# Review of a nanobody designed against an Arthrobacter agilis Hpt protein

The target was an Hpt domain-containing protein from Arthrobacter agilis, possibly a single domain of it. Its binding site was mostly helical, with hydrophobic side chains alongside charged ones.

Target sequence: MAAPSGGRREHATPGPLLAPDVLAEMDADFGDPAVVVRFVRDFRSILPSRVERLERRLDDGDPGGAEDAALSLATSSAMVGAVRLERISRSVQHALEEDGLDAARRSLDPLRLCATETLGEMLRLWPDSASS

Starting nanobody: EVQLVESGGGLVQPGGSLRLSCAASGRTSSIRLVGWFRQAPGKGRELVASINWDDGGTYYPDSVEGRFTISRDNAKRMVYLQMNSLRAEDTAVYYCAAQEYGGRPFYFAYWGQGTQVTVSS

In the starting complex, target Met79 and Phe39 met residues from the binder's CDRs and framework, while target Glu25, Arg50, Arg53, Glu86 and Arg90 formed salt bridges with the binder. Numbering is sequential along each chain, with no antibody scheme.

All structures and binding changes came from computational predictions, not from measurements. Each mutant was made from the best design at that point, called the parent sequence.

## 1. Leu33Ile

Against the parent sequence, Leu33Ile won by a wide margin on predicted binding. This CDR1 residue lay against target Met79 both before and after. Elsewhere, binder Ser50 gained contact with Met79, and binder Arg32 lost its salt bridge to target Glu86. The beta-branched isoleucine may have fitted the binder more closely around the methionine. The replacement was carried forward.

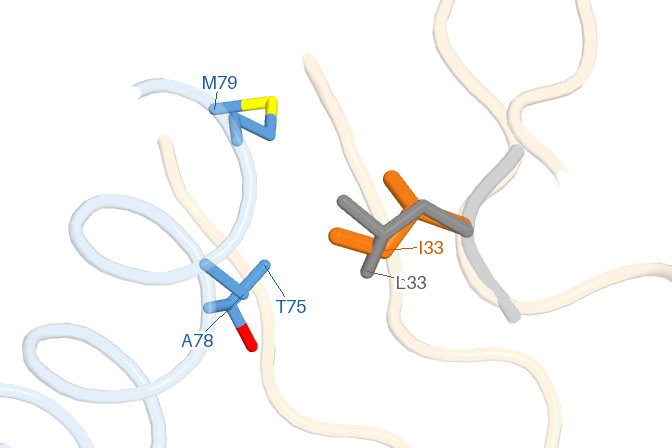
Leu33Ile beside target Thr75, Ala78 and Met79, with the old side chain gray, the new one orange and target residues blue. Throughout, dashed lines are the polar contacts of just the one model drawn; the description keeps to bonds found in a majority of the models.

## 2. Asp55Gly

With Asp55Gly, the binder was predicted to fall far short of the parent sequence. In CDR2, Asp55 had rested on target Leu71 and formed a salt bridge with target Arg90. The mutant could not be placed reliably on the target. Glycine offers neither charge nor packing surface, and it may also have loosened the loop.

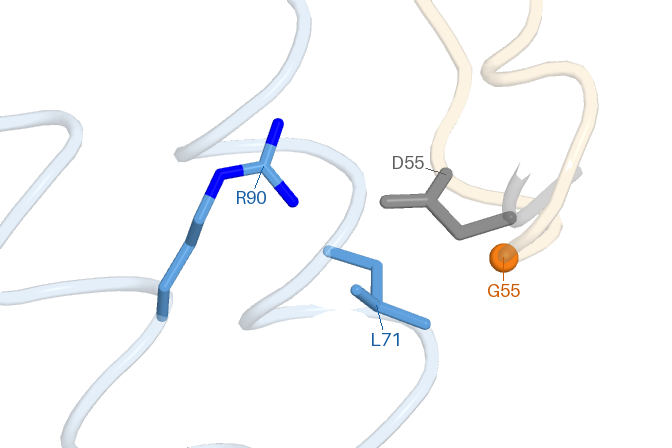
Asp55Gly with target Leu71 and Arg90.

## 3. Tyr59Leu

The binder carrying Tyr59Leu was expected to bind much less well than the parent sequence. The CDR2 tyrosine had packed against target Ile46, Ser76 and Met79, and no convincing complex emerged with leucine. Hydrophobicity alone was apparently insufficient, perhaps because spanning this surface took the reach of the flat ring.

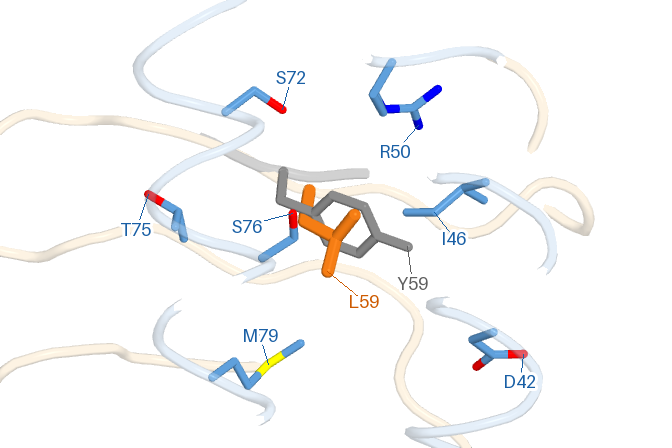
Tyr59Leu among target residues including Ile46, Ser76 and Met79.

## 4. Asn52Asp

Mutant Asn52Asp behaved as a weaker binder than the parent sequence in the predictions. Asn52, in CDR2, had only grazed target Thr75 and Arg90, whereas aspartate formed a salt bridge with Arg90. Binder Arg32 regained its bridge to target Glu86 but also came close to Arg90. Repulsion between the arginines, or the cost of stripping water from the new carboxylate, may have outweighed the added pairings.

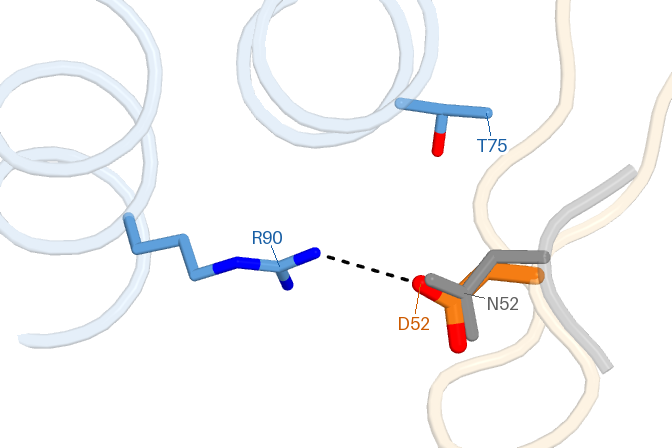
Asn52Asp with target Thr75 and Arg90.

## 5. Phe106Met

Phe106Met beat the parent sequence on computed binding. Like the phenylalanine, this CDR3 methionine nestled among target Val36, Phe39, Val40, Val80 and Trp126 and made a backbone-to-backbone hydrogen bond with target Met79. In addition, binder Ile33 reached target Ala78, and binder Gln99 hydrogen-bonded to the Met79 backbone. Removing the bulky ring may have let neighboring residues settle closer. Met106 joined Ile33 in the parent sequence.

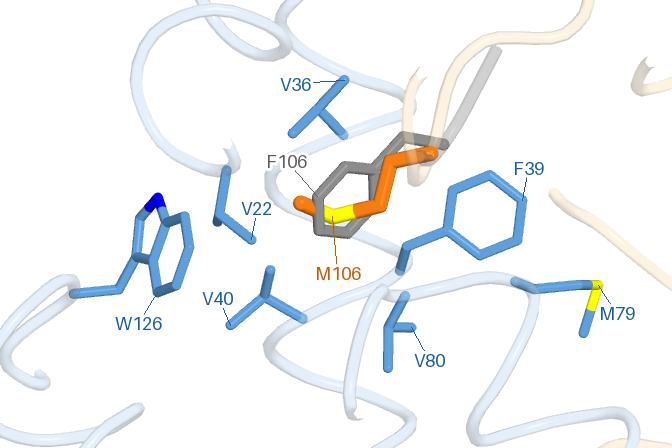
Phe106Met among target residues including Val36, Phe39, Val40, Val80 and Trp126.

## 6. Ile33Asp

With Ile33Asp, modelled binding dropped far below that of the parent sequence. Isoleucine had covered target Ala78 and Met79, and the mutant had no dependable binding mode. A carboxylate against these nonpolar side chains would probably lose its water without gaining a charged partner.

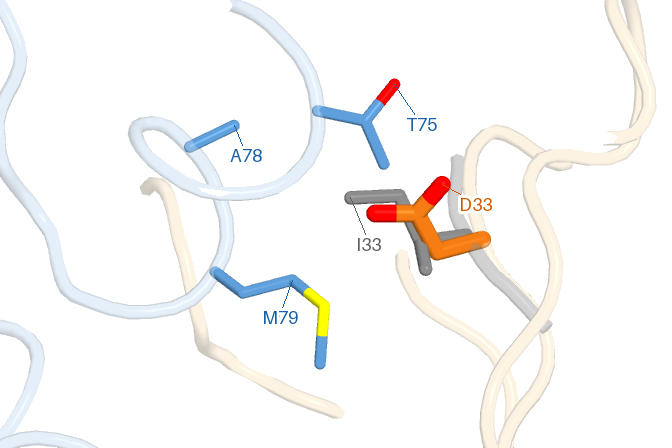
Ile33Asp with target Thr75, Ala78 and Met79.

## 7. Ser29Phe

The binder carrying Ser29Phe roughly matched the parent sequence in predicted binding. Neither residue at this CDR1 position touched the target consistently, so the added ring presumably had nothing to pack against. Ser29 was retained.

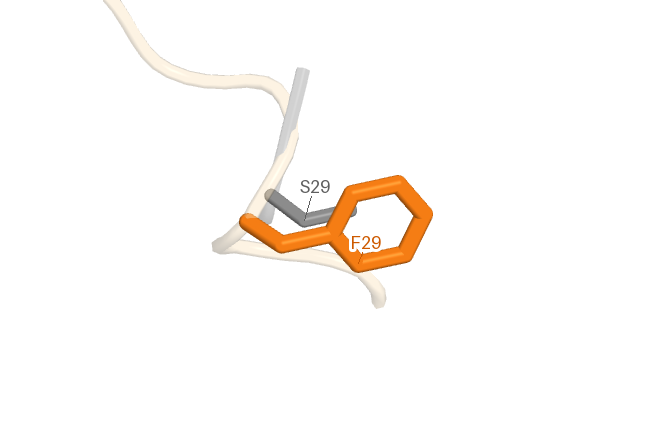
Ser29Phe, with no target residue near enough to be drawn.

## 8. Arg104Ile

Mutant Arg104Ile was modelled as a severely compromised binder relative to the parent sequence. In CDR3, Arg104 had lain along target Glu25 and paired with its charge. With isoleucine, the binder's placement became uncertain. A short, nonpolar side chain cannot form that salt bridge, which plausibly accounted for the loss.

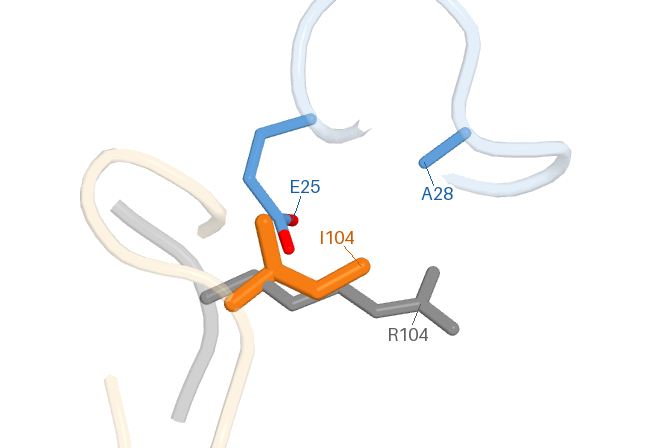
Arg104Ile laid onto the earlier design's pose, with target Glu25 and Ala28.

## 9. Met106Val

Against the parent sequence, Met106Val came out about even on predicted binding. Valine kept the packing with target Val36, Phe39 and Val80 and the backbone hydrogen bond to Met79, but no longer reached Val40 or Trp126. Binder Arg104 gained a hydrogen bond to the backbone of target Ala24. Either that bond compensated or the lost contacts mattered little. Met106 stayed.

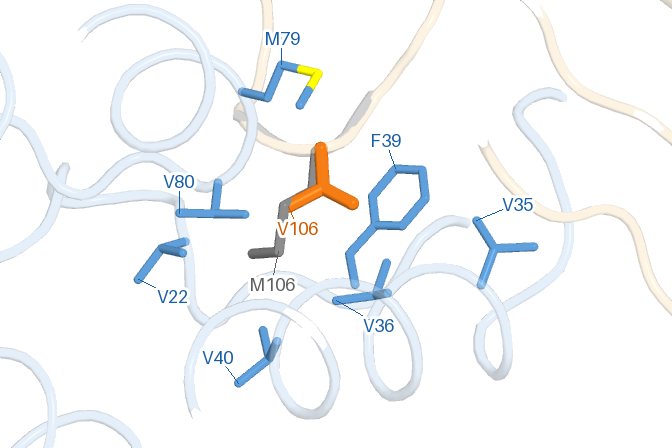
Met106Val among target residues including Val36, Phe39, Met79 and Val80.

## 10. Phe108Met

With Phe108Met, the binder was computed to perform much like the parent sequence. This CDR3 position kept its contact with target Met79 but lost target Phe39. Binder Tyr59 also stopped packing against Met79, and binder Gln99 lost its hydrogen bond to that residue's backbone. The contacts did not explain why these losses cost so little. The replacement was not adopted.

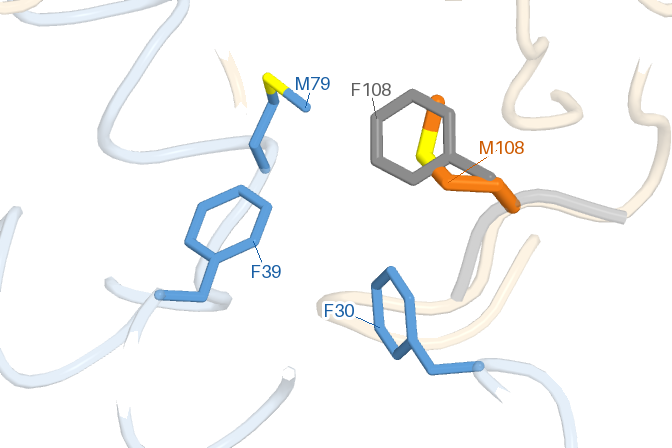
Phe108Met with target Phe30, Phe39 and Met79.

## 11. Tyr59Pro

The binder carrying Tyr59Pro greatly underperformed the parent sequence in modelled binding. Where tyrosine had spanned target Ile46, Ser76 and Met79, proline gave no well-defined complex. Besides removing the ring, it may have distorted the strand in which binder Thr58 and Tyr60 made backbone hydrogen bonds to target Ser72 and Arg50, respectively.

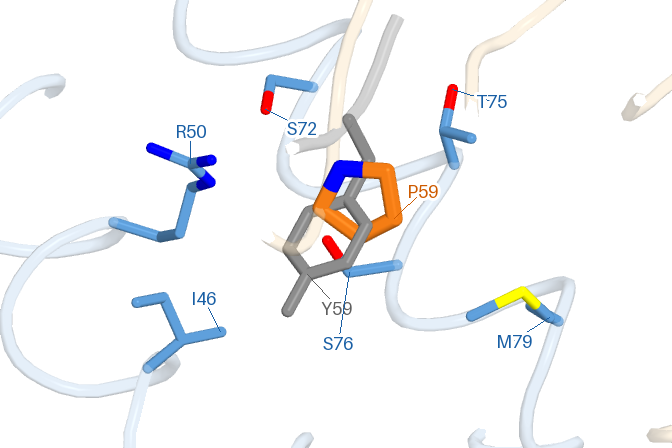
Tyr59Pro among target residues including Ile46, Arg50, Ser72, Ser76 and Met79.

## 12. Ser50Arg

Mutant Ser50Arg was predicted to be a far poorer binder than the parent sequence. The small CDR2 serine had sat directly against target Met79, and no trustworthy arrangement was found with arginine. There was probably neither room for a long side chain nor a partner for its charge.

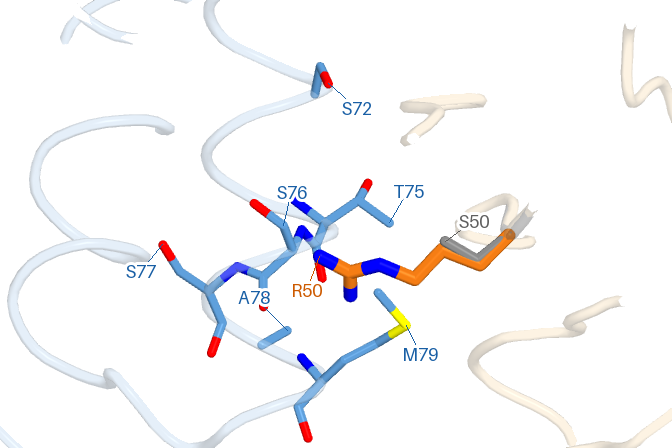
Ser50Arg laid onto the earlier design's pose, near target residues including Thr75, Ser76 and Met79.

## 13. Ile33Trp

Against the parent sequence, Ile33Trp lost heavily on computed binding. Isoleucine had fitted against target Ala78 and Met79, whereas the tryptophan mutant found no clear position on the target. The indole was probably too large. Together with the leucine and aspartate results, this suggested a need for a particular compact, nonpolar shape.

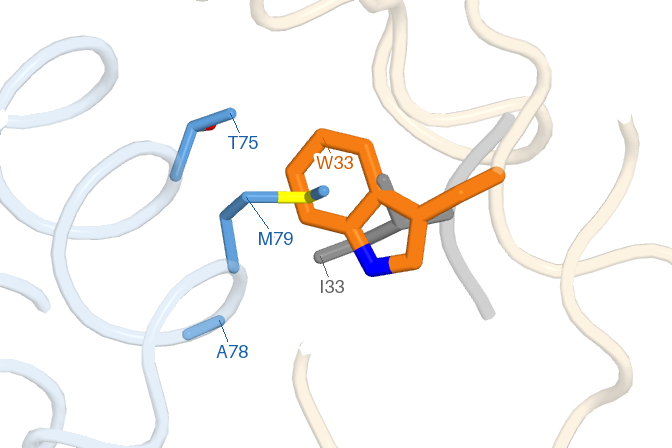
Ile33Trp with target Thr75, Ala78 and Met79.

## 14. Phe108Tyr

With Phe108Tyr, the binder was expected to perform far worse than the parent sequence. Phenylalanine had touched target Phe39 and Met79, and adding just a hydroxyl left the complex poorly determined. That polar group may have been forced into nonpolar surroundings, although no reliable structure was available to support this.

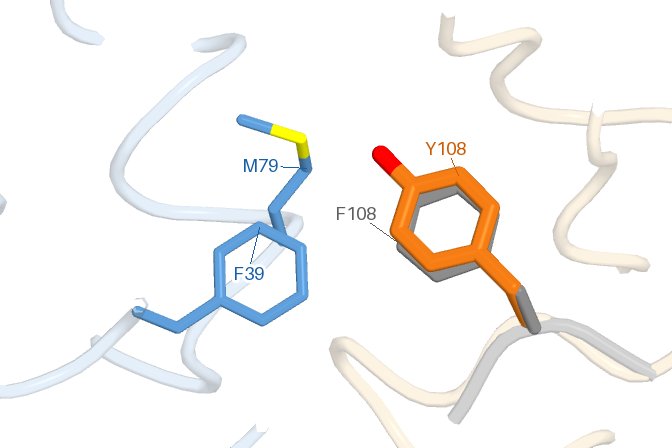
Phe108Tyr laid onto the earlier design's pose, with target Phe39 and Met79.

## 15. Phe108Trp

The binder carrying Phe108Trp was about level with the parent sequence in predicted binding. Tryptophan preserved the contacts with target Phe39 and Met79, and binder Gln99 gained packing against Met79. Tolerance of this larger ring suggested that tyrosine's difficulty lay in its hydroxyl more than its size. Phe108 was retained.

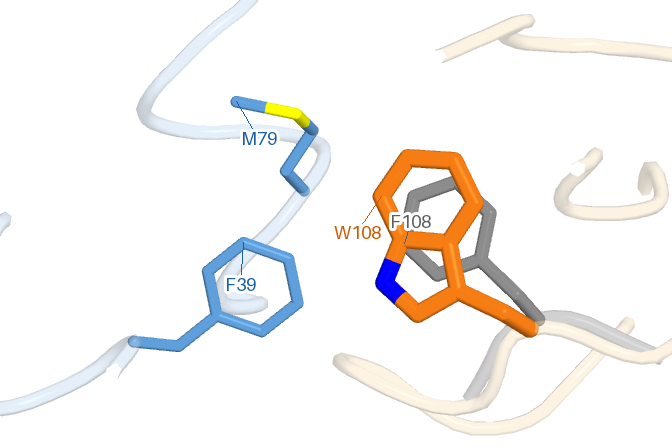
Phe108Trp with target Phe39 and Met79.

## 16. Ser50Asp

Mutant Ser50Asp behaved as a much weaker binder than the parent sequence in the calculations. Serine had contacted target Met79, but aspartate yielded no credible bound structure. Since arginine had fared similarly, the likely problem was added bulk or a charge of either sign beside the methionine.

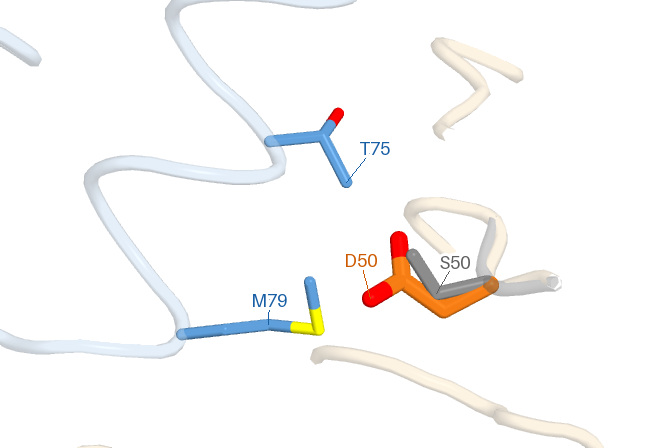
Ser50Asp laid onto the earlier design's pose, with target Thr75 and Met79.

## 17. Gly57Asp

Gly57Asp trailed the parent sequence by a wide margin on predicted binding. The backbone of this CDR2 glycine had hydrogen-bonded to target Thr75, and the mutant could not be positioned with confidence. A charged side chain may have obstructed that close approach, or the loop may have needed a conformation that favors glycine.

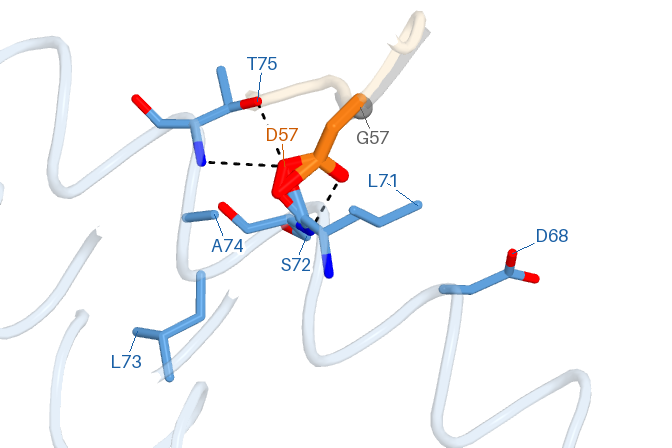
Gly57Asp near target residues including Asp68, Leu71, Ser72 and Thr75.

## 18. Tyr59Leu

Assessed again, now with Met106 present, Tyr59Leu left modelled binding far below that of the parent sequence. This time a bound structure emerged, in which leucine touched target Ile46 and Ser76 but missed Met79, which tyrosine had reached. Shorter reach may have contributed, though Phe108Met had lost the same contact without a clear penalty, so the ring's shape or hydroxyl probably mattered too.

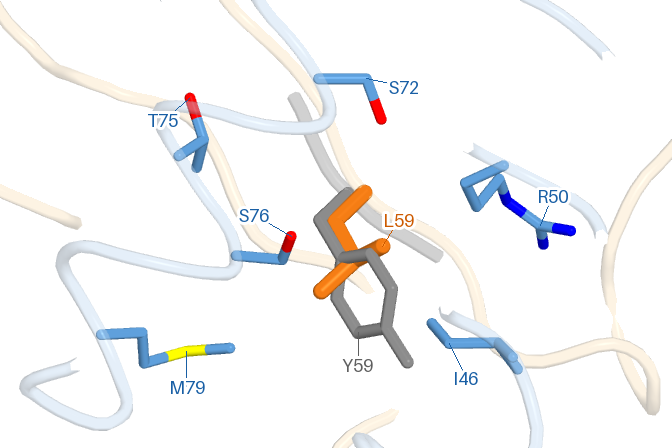
Tyr59Leu with target residues including Ile46, Ser76 and Met79.

## The best design and what the target favors

The best design carried Leu33Ile and Phe106Met and was predicted to bind far better than the starting nanobody. Confidence in its modelled interface was moderate.

Final sequence: EVQLVESGGGLVQPGGSLRLSCAASGRTSSIRIVGWFRQAPGKGRELVASINWDDGGTYYPDSVEGRFTISRDNAKRMVYLQMNSLRAEDTAVYYCAAQEYGGRPMYFAYWGQGTQVTVSS

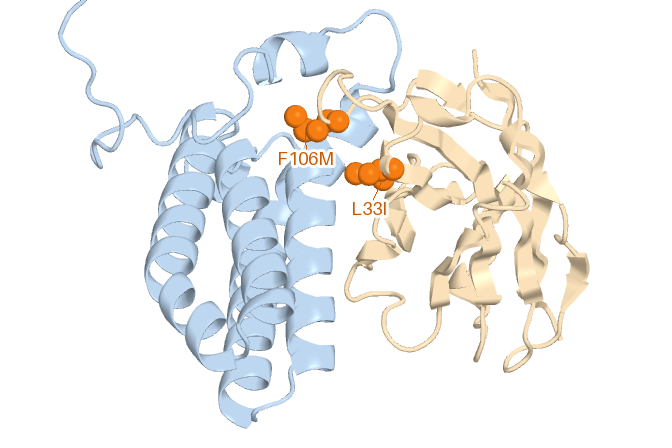
The whole final complex, with the target pale blue, the binder pale orange and the Leu33Ile and Phe106Met side chains as orange spheres.

The predictions favored a close, uncharged fit around target Met79, supplied by binder Ile33, Leu47, Ser50, Tyr59 and Phe108. Among the residues tried, isoleucine suited position 33, the small serine position 50 and tyrosine position 59. Position 108 accepted phenylalanine, methionine or tryptophan. At binder position 106, facing target Val36, Phe39 and Val80, a nonaromatic hydrophobic residue was preferred, with methionine and valine about equal.

Around this core, the predictions favored keeping binder Asp55 opposite target Arg90, binder Arg104 opposite target Glu25, and binder Gly57 beside target Thr75. The framework added salt bridges from Glu46, Asp62 and Glu65 to target arginines, but no mutant tested their importance.

The predictions argued against charge or bulk at binder positions 33 and 50, leucine or proline at 59, tyrosine at 108, aspartate at 52 or 57, and removing the charge at 55 or 104. An extra salt bridge did not guarantee better predicted binding; the gains came from reshaping hydrophobic side chains already at the interface.